A tyrosine sits in a loop of our target, a nuclear transport factor 2 family protein from Paenibacillus, beside strands that carry both charged and hydrophobic side chains. We followed a nanobody against that surface as a script mutated it step by step. Every structure, and every verdict on whether binding rose, fell or held, came from computation rather than measurement.

The target sequence was: MADGIAGKEDFVITCEEDCGNAPKKELLKRLHIALAGMDTQFMNENFTDGIQMSYVGERIVHGKDQVIESLCQVKYGKTAELHIHHLITHGSTGAADGILVFDDRKRLAFCNVYRFSSTLNAAKIKEITSYFIPLSE

The nanobody, numbered sequentially along its chain, began as: QVQLQESGGGLVQAGGSLRLSCAASGNTSSLFWMGWYRQAPGKEREFVAGIFLAFTNYADSVKGRFTISRDNAKNTVYLQMNSLKPEDTAVYYCAAGAGRGMPSYWGQGTQVTVSS

The two are predicted to dock like this:
Amino acid sequence: MADGIAGKEDFVITCEEDCGNAPKKELLKRLHIALAGMDTQFMNENFTDGIQMSYVGERIVHGKDQVIESLCQVKYGKTAELHIHHLITHGSTGAADGILVFDDRKRLAFCNVYRFSSTLNAAKIKEITSYFIPLSE
Amino acid sequence: QVQLQESGGGLVQAGGSLRLSCAASGNTSSLFWMGWYRQAPGKEREFVAGIFLAFTNYADSVKGRFTISRDNAKNTVYLQMNSLKPEDTAVYYCAAGAGRGMPSYWGQGTQVTVSS
């Protein structure tokens, strides 16, 4: 049945979980849509100023402006599809995994682990740990 | 089938600059990694520079002098080589693959010669 999420973005979005049941899950869903579509305003509003991003196996980036810039540079091209497999939240921690498909047919699996600044609904993201795995056809 | 075509090699005086290009064609759908190796006469092929996603890596011998970049829409990688030295003389090979392991595809190579 329709696992997809109809959105206003230029790409196909699917989410295999019911992402609307928890505020932090909804935030993570919105964040992944923003990442796939390069919506830097959403990132600016939801990252702490001192945010740290770890690209596992590559480098660590510190600071909101630098993290947002690095996220825009990770993108190979225009996103054609975003498939979110799992969204998990507990306390001040969250995680999501899935697959990005670009318009040149390249596929990139991801797993992102998030730390929020508090357990409150308005908390911002202060840490991201990301695993990226290229997929073959 | 992926084909890699290098261009931009040639003869240059020490201290000069060259820019190499490598265009990928064919089924490029898995090419997240692109990079350059080089082979001087009588030596083994050695890593020069690579780019995976937005992350660049360089051999110590070229850091600060060489810059790798790519145009993902054109499936093309570039190597800007500045402050060239005679020891940079080699055949430069474009390489590509899905990830950071051994490259799956190789170009035919382009000669770079740096004279004193």

The first step was Ala54Val in the binder's CDR2, where alanine rested against the target's Gln73. The complex was predicted to hold less tightly than the starting one. No reliable pose emerged, so the cause remained unclear.

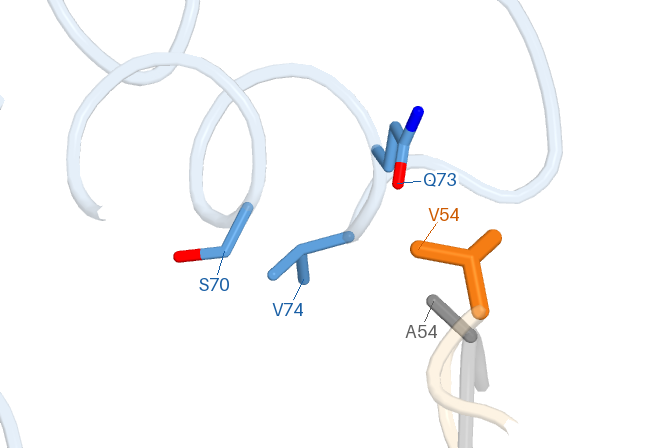
Ala54Val is shown near Ser70, Gln73 and Val74, with the old side chain gray, the new one orange and target residues blue. Here and below, any dashes link polar atoms that lie close in one sampled model; a bond that most other predictions lack is treated as absent in the text.

Next came Ser30Gly and Leu31Val in CDR1, Ala54Lys, and Arg100Glu in CDR3. Ser30 and Leu31 had grazed the target's Lys106, while Arg100 formed a salt bridge with its Glu58. Compared with the start, these produced much looser predicted binding. The pose was uncertain, but a negative charge facing Glu58 may have contributed.

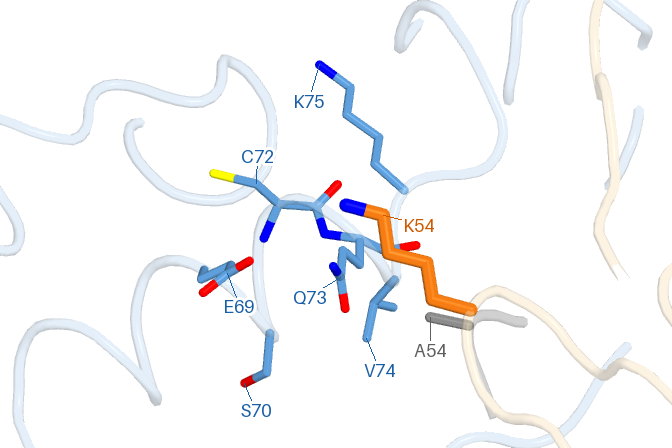
Ala54Lys, overlaid on the earlier pose, is shown near the target's Ser70, Gln73 and Lys75.

Phe32Trp altered a CDR1 ring nestled among the target's Tyr76, Phe102, Lys106, Arg107, Leu108 and Pro134. The variant showed poorer modelled binding and no dependable pose. Perhaps that niche had no room for tryptophan.

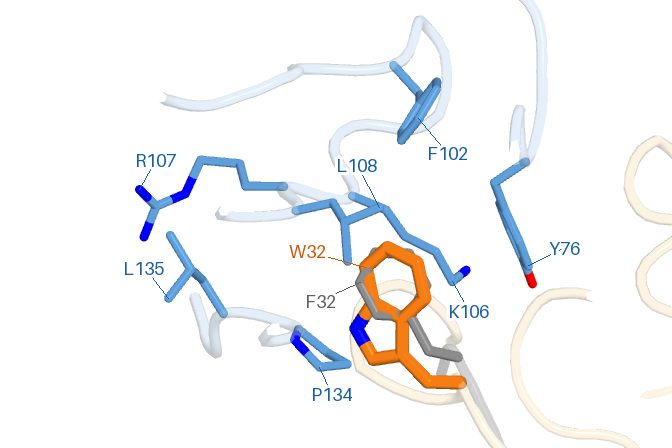
Phe32Trp is shown with the target's Tyr76, Leu108 and Pro134.

Ser30Pro and Arg100Ile replaced a peripheral serine and the arginine paired with the target's Glu58. The prediction flagged a large loss of affinity. The binder could not be placed reliably, and either a stiffened loop or the missing charge might have been responsible.

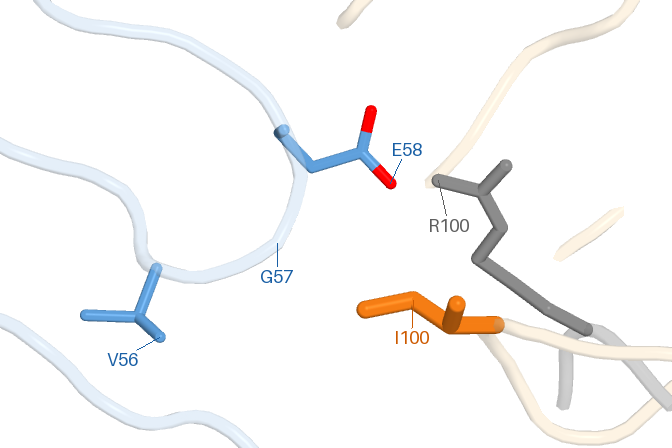
Arg100Ile is shown beside the target's Gly57 and Glu58.

Then came Thr28Ile, Leu31Ala and Phe52Gln. Thr28's backbone had hydrogen-bonded to the target's Lys106, Leu31 brushed that lysine, and Phe52 lay against Glu58 and Pro134. The trio was expected to leave the binder less able to bind. No clear pose resulted, though losing the ring's packing was one plausible cost.

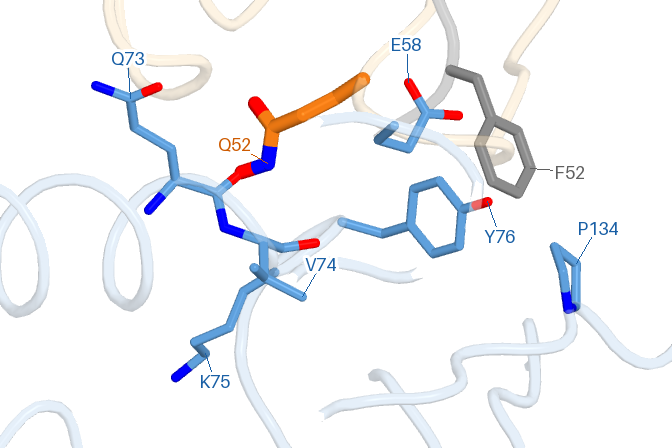
Phe52Gln is shown with the target's Glu58, Tyr76 and Pro134.

Leu31Ile, Phe55Tyr and Arg100His changed that same leucine, a CDR2 ring leaning on the target's Tyr55, Glu58 and Arg59, and the bridging arginine. This complex was predicted to be far weaker than the original. Its geometry was unresolved, but histidine, shorter and mostly uncharged, would probably replace that salt bridge poorly.

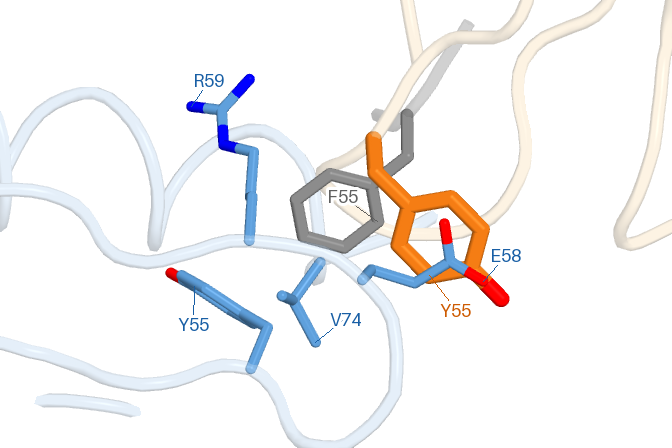
Phe55Tyr is shown with the target's Tyr55, Glu58 and Arg59.

The following step took Leu31Val alone, at the light contact with the target's Lys106. Against the starting design, it produced tighter computed binding and was carried forward. Val31's backbone now hydrogen-bonded to Lys106, and the binder's Asn57, Arg70 and Asn72 gained hydrogen bonds to Arg59, Gln73 and Lys75, respectively. A shorter, branched side chain may have let the loop settle.

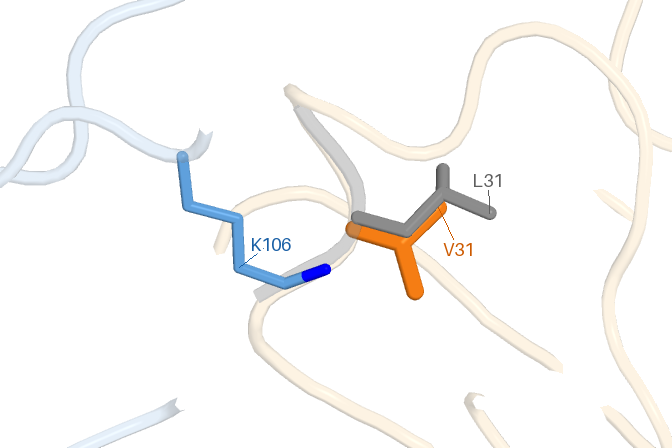
Leu31Val is shown beside the target's Lys106.

On that design came Phe52Arg, Thr56His, Ala98Glu and Arg100Leu. Phe52 and Arg100 had both engaged the target's Glu58, Thr56's backbone bonded to Arg59, and Ala98 skimmed Pro134. The variant showed much poorer predicted binding. Without a trustworthy pose, lost ring packing and lost charge pairing were both suspects.

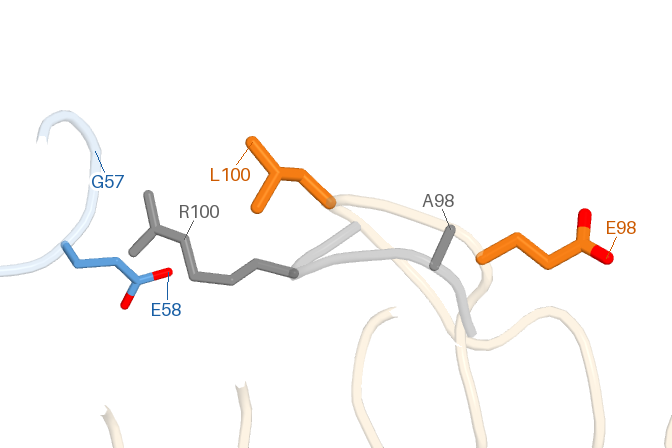
Arg100Leu and Ala98Glu, overlaid on the earlier pose, are shown with the target's Gly57 and Glu58.

Phe55Trp enlarged the ring lying against the target's Tyr55, Glu58, Arg59 and Val61. Here the calculation flagged a drop in affinity. Tryptophan touched the same residues, so the contacts did not explain it.

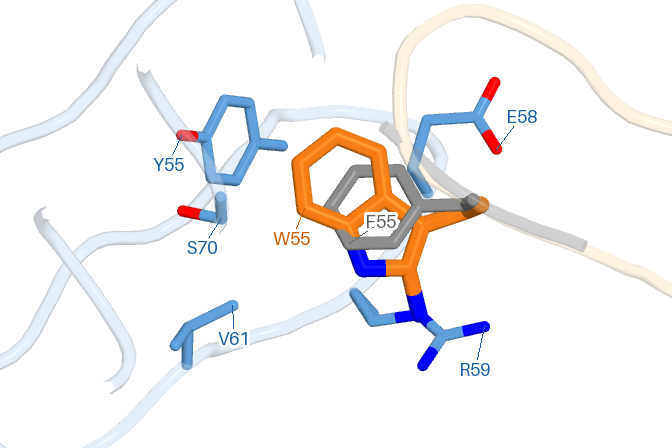
Phe55Trp is shown with the target's Tyr55, Glu58, Arg59 and Val61.

Val31Ile and Gly99Arg changed the residue bonded to the target's Lys106 and a CDR3 glycine with no steady partner. The pair was expected to leave the binder better able to bind, and both were kept. Ile31 preserved the backbone bond, Arg99 grazed Ile133 and Pro134, and the binder's Phe32 picked up Arg107. The extra reach may have helped, though neither mutation was isolated.

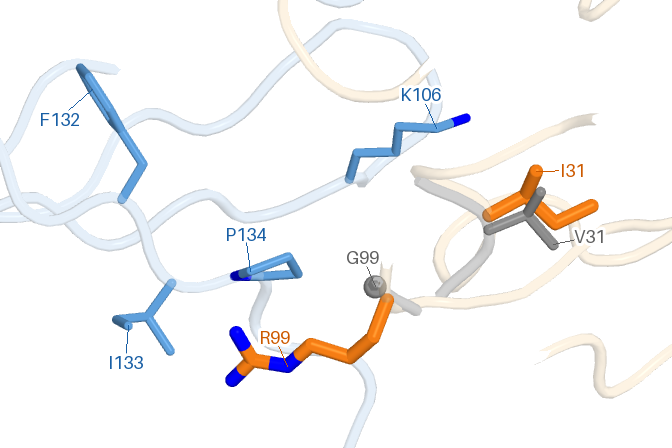
Val31Ile and Gly99Arg are shown with the target's Lys106, Ile133 and Pro134.

Phe55Leu returned to the ring beside the target's Tyr55 and Arg59. The complex was predicted to hold far less tightly than the best design so far. No convincing pose appeared, but hydrophobicity alone seemed insufficient here.

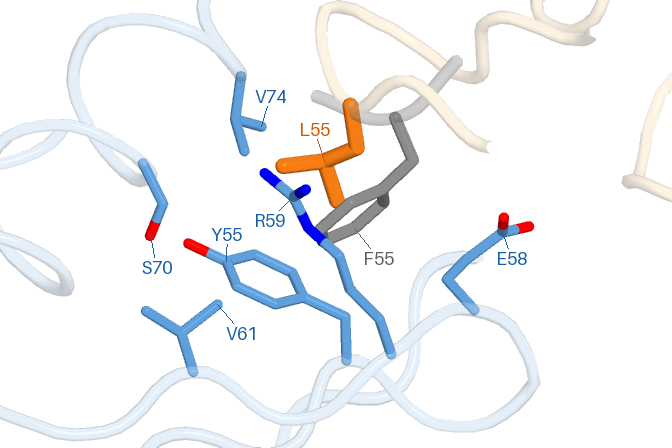
Phe55Leu is shown near the target's Tyr55, Glu58 and Arg59.

Ala54Val was then tried again, with alanine now touching the target's Ser70 and Gln73. Compared with the best design so far, it produced much looser modelled binding. Valine additionally reached Tyr55 and Val74, but the binder's Phe32, Leu53 and Phe55 lost Arg107, Phe132 and Val61, respectively. In this setting, the added bulk may have displaced its neighbours.

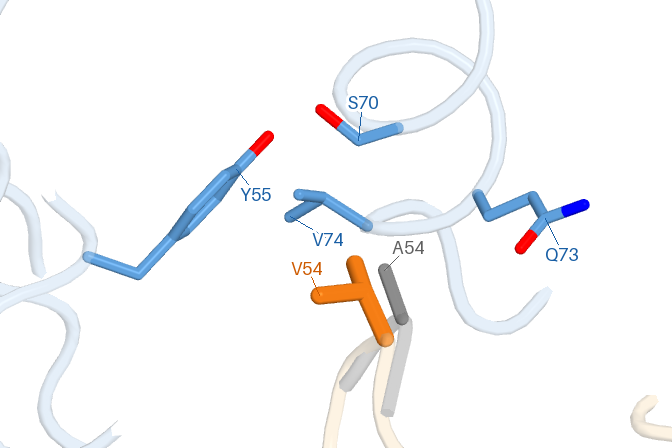
Ala54Val is shown with the target's Tyr55, Ser70, Gln73 and Val74.

The next step combined Ile31Val, Trp33Tyr, Ala54Val and Phe55Glu. Ile31 had bonded to the target's Lys106, Trp33 had no steady contact, Ala54 met the Ser70 and Gln73 helix, and Phe55 the Glu58 and Arg59 strand. The variant showed better predicted binding, and all four stayed. Val54 now lay against Tyr55 and Glu58 and made a backbone bond to Arg59, while Thr56 lost its own. Val31's hold on Lys106 faded, Thr28 gained a bond to Asp104, and Glu55 sat near the like charge of Glu58. Removing the neighbouring ring may have let valine fit differently, although no single mutation could be credited.

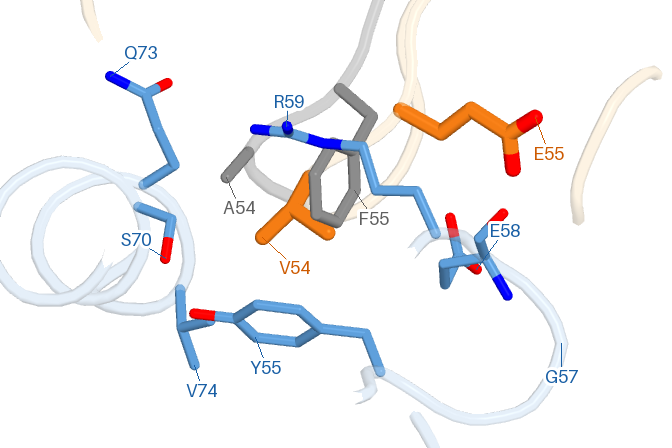
Ala54Val and Phe55Glu are shown with the target's Tyr55, Glu58 and Arg59.

Ser29Gly removed a CDR1 side chain resting on the target's Arg105. The prediction flagged reduced affinity. Glycine only brushed Asp104, Arg105 and Lys106, suggesting lost packing or a floppier loop.

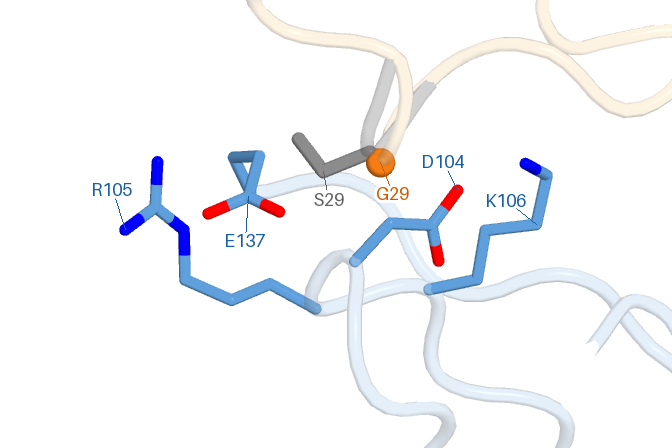
Ser29Gly is shown with the target's Asp104, Arg105, Lys106 and Glu137.

Ala98Leu lengthened a CDR3 residue just within reach of the target's Pro134 and Ser136. It was expected to make the nanobody better able to bind, and it was retained. Leucine packed against both, probably filling space that alanine had left open.

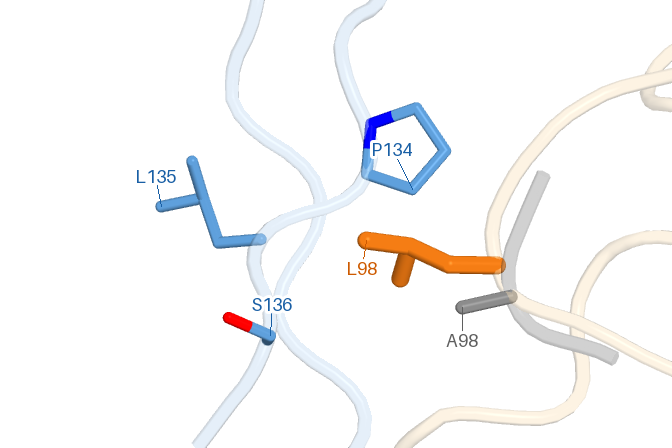
Ala98Leu is shown with the target's Pro134, Leu135 and Ser136.

Phe32Tyr and Arg100Met altered the ring beside the target's Tyr76 and Leu108, and the arginine bridging to Glu58. The complex was computed to be far weaker than the best design so far. No firm pose was found; a crowded hydroxyl, the lost charge, or both could have been the cause.

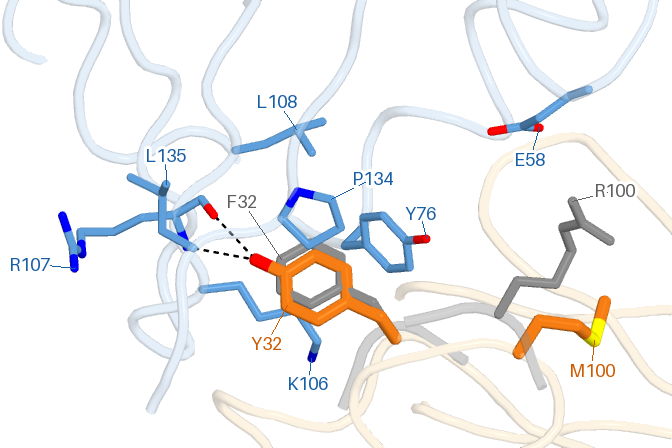
Phe32Tyr and Arg100Met are shown with the target's Glu58, Tyr76, Leu108 and Pro134.

Leu53Asn and Glu55Asp followed in CDR2. Leu53 had nestled against the target's Tyr76, Leu108 and Phe132, and Glu55 by now formed a salt bridge with Arg59. Relative to the best design so far, they produced much looser predicted binding. The pose was uncertain, but asparagine would suit that hydrophobic patch poorly, and aspartate might fall short of Arg59.

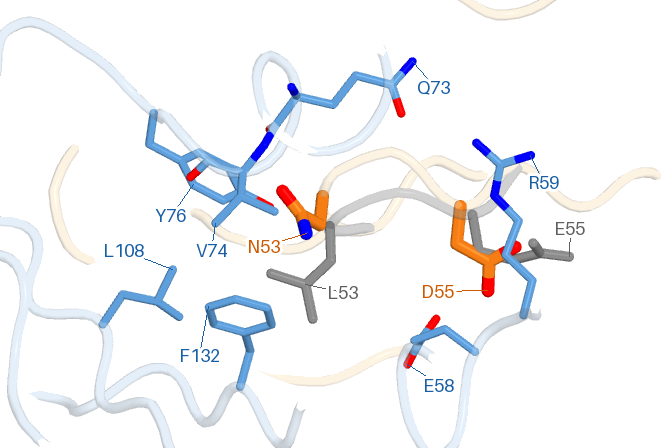
Leu53Asn and Glu55Asp, overlaid on the earlier pose, are shown with the target's Arg59, Tyr76, Leu108 and Phe132.

Thr56Ala in CDR2 came with Met102Thr and Pro103Val in CDR3, all at positions then lacking steady target contact. The variant showed better modelled binding and was kept. The new residues made no steady contact either. The framework's Asn75 gained a hydrogen bond to the target's Asp104, but the contacts otherwise left the gain unexplained.

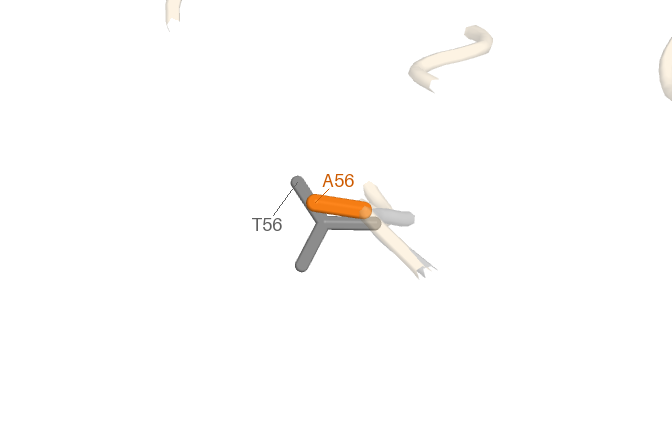
Thr56Ala is shown, with no target residue close enough to draw.

That design was the best overall, predicted to bind far better than the start, with a confidently modelled interface: QVQLQESGGGLVQAGGSLRLSCAASGNTSSVFYMGWYRQAPGKEREFVAGIFLVEANYADSVKGRFTISRDNAKNTVYLQMNSLKPEDTAVYYCAAGLRRGTVSYWGQGTQVTVSS

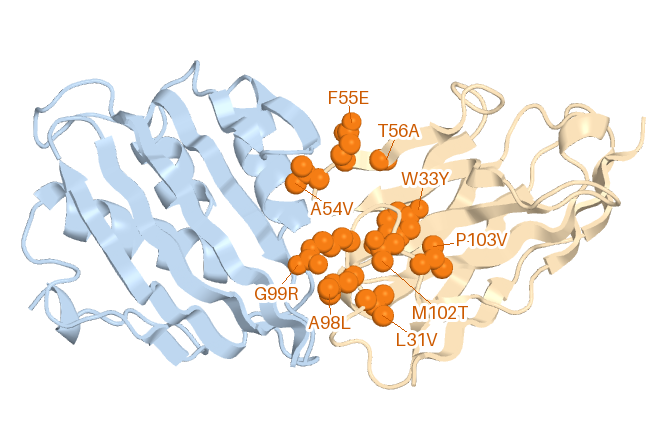
The final complex is shown with the target pale blue, the binder pale orange and the changed side chains as orange spheres.

So what did this target want? The predictions favored a hydrophobic core, with the binder's Phe32, Phe52 and Leu53 covering the target's Tyr76, Leu108, Phe132 and Pro134, and Leu98 extending the packing to Ser136. Around it, they favored matched charges: the binder's Arg100 against Glu58, and its Glu55 against Arg59. CDR1 did well with serine at 29 and a branched residue at 31, whose backbone bonded to the target's Lys106. Framework residues Arg70, Asn72 and Asn75 added hydrogen bonds.

The predictions argued against a larger ring at binder position 32, glycine at 29, and leucine or tryptophan at 55. Every variant that replaced Arg100 or put a polar residue at 52 or 53 also fared worse, though each carried other mutations. And Val54 was favored only in company that included Glu55, so neighbouring positions were best judged together.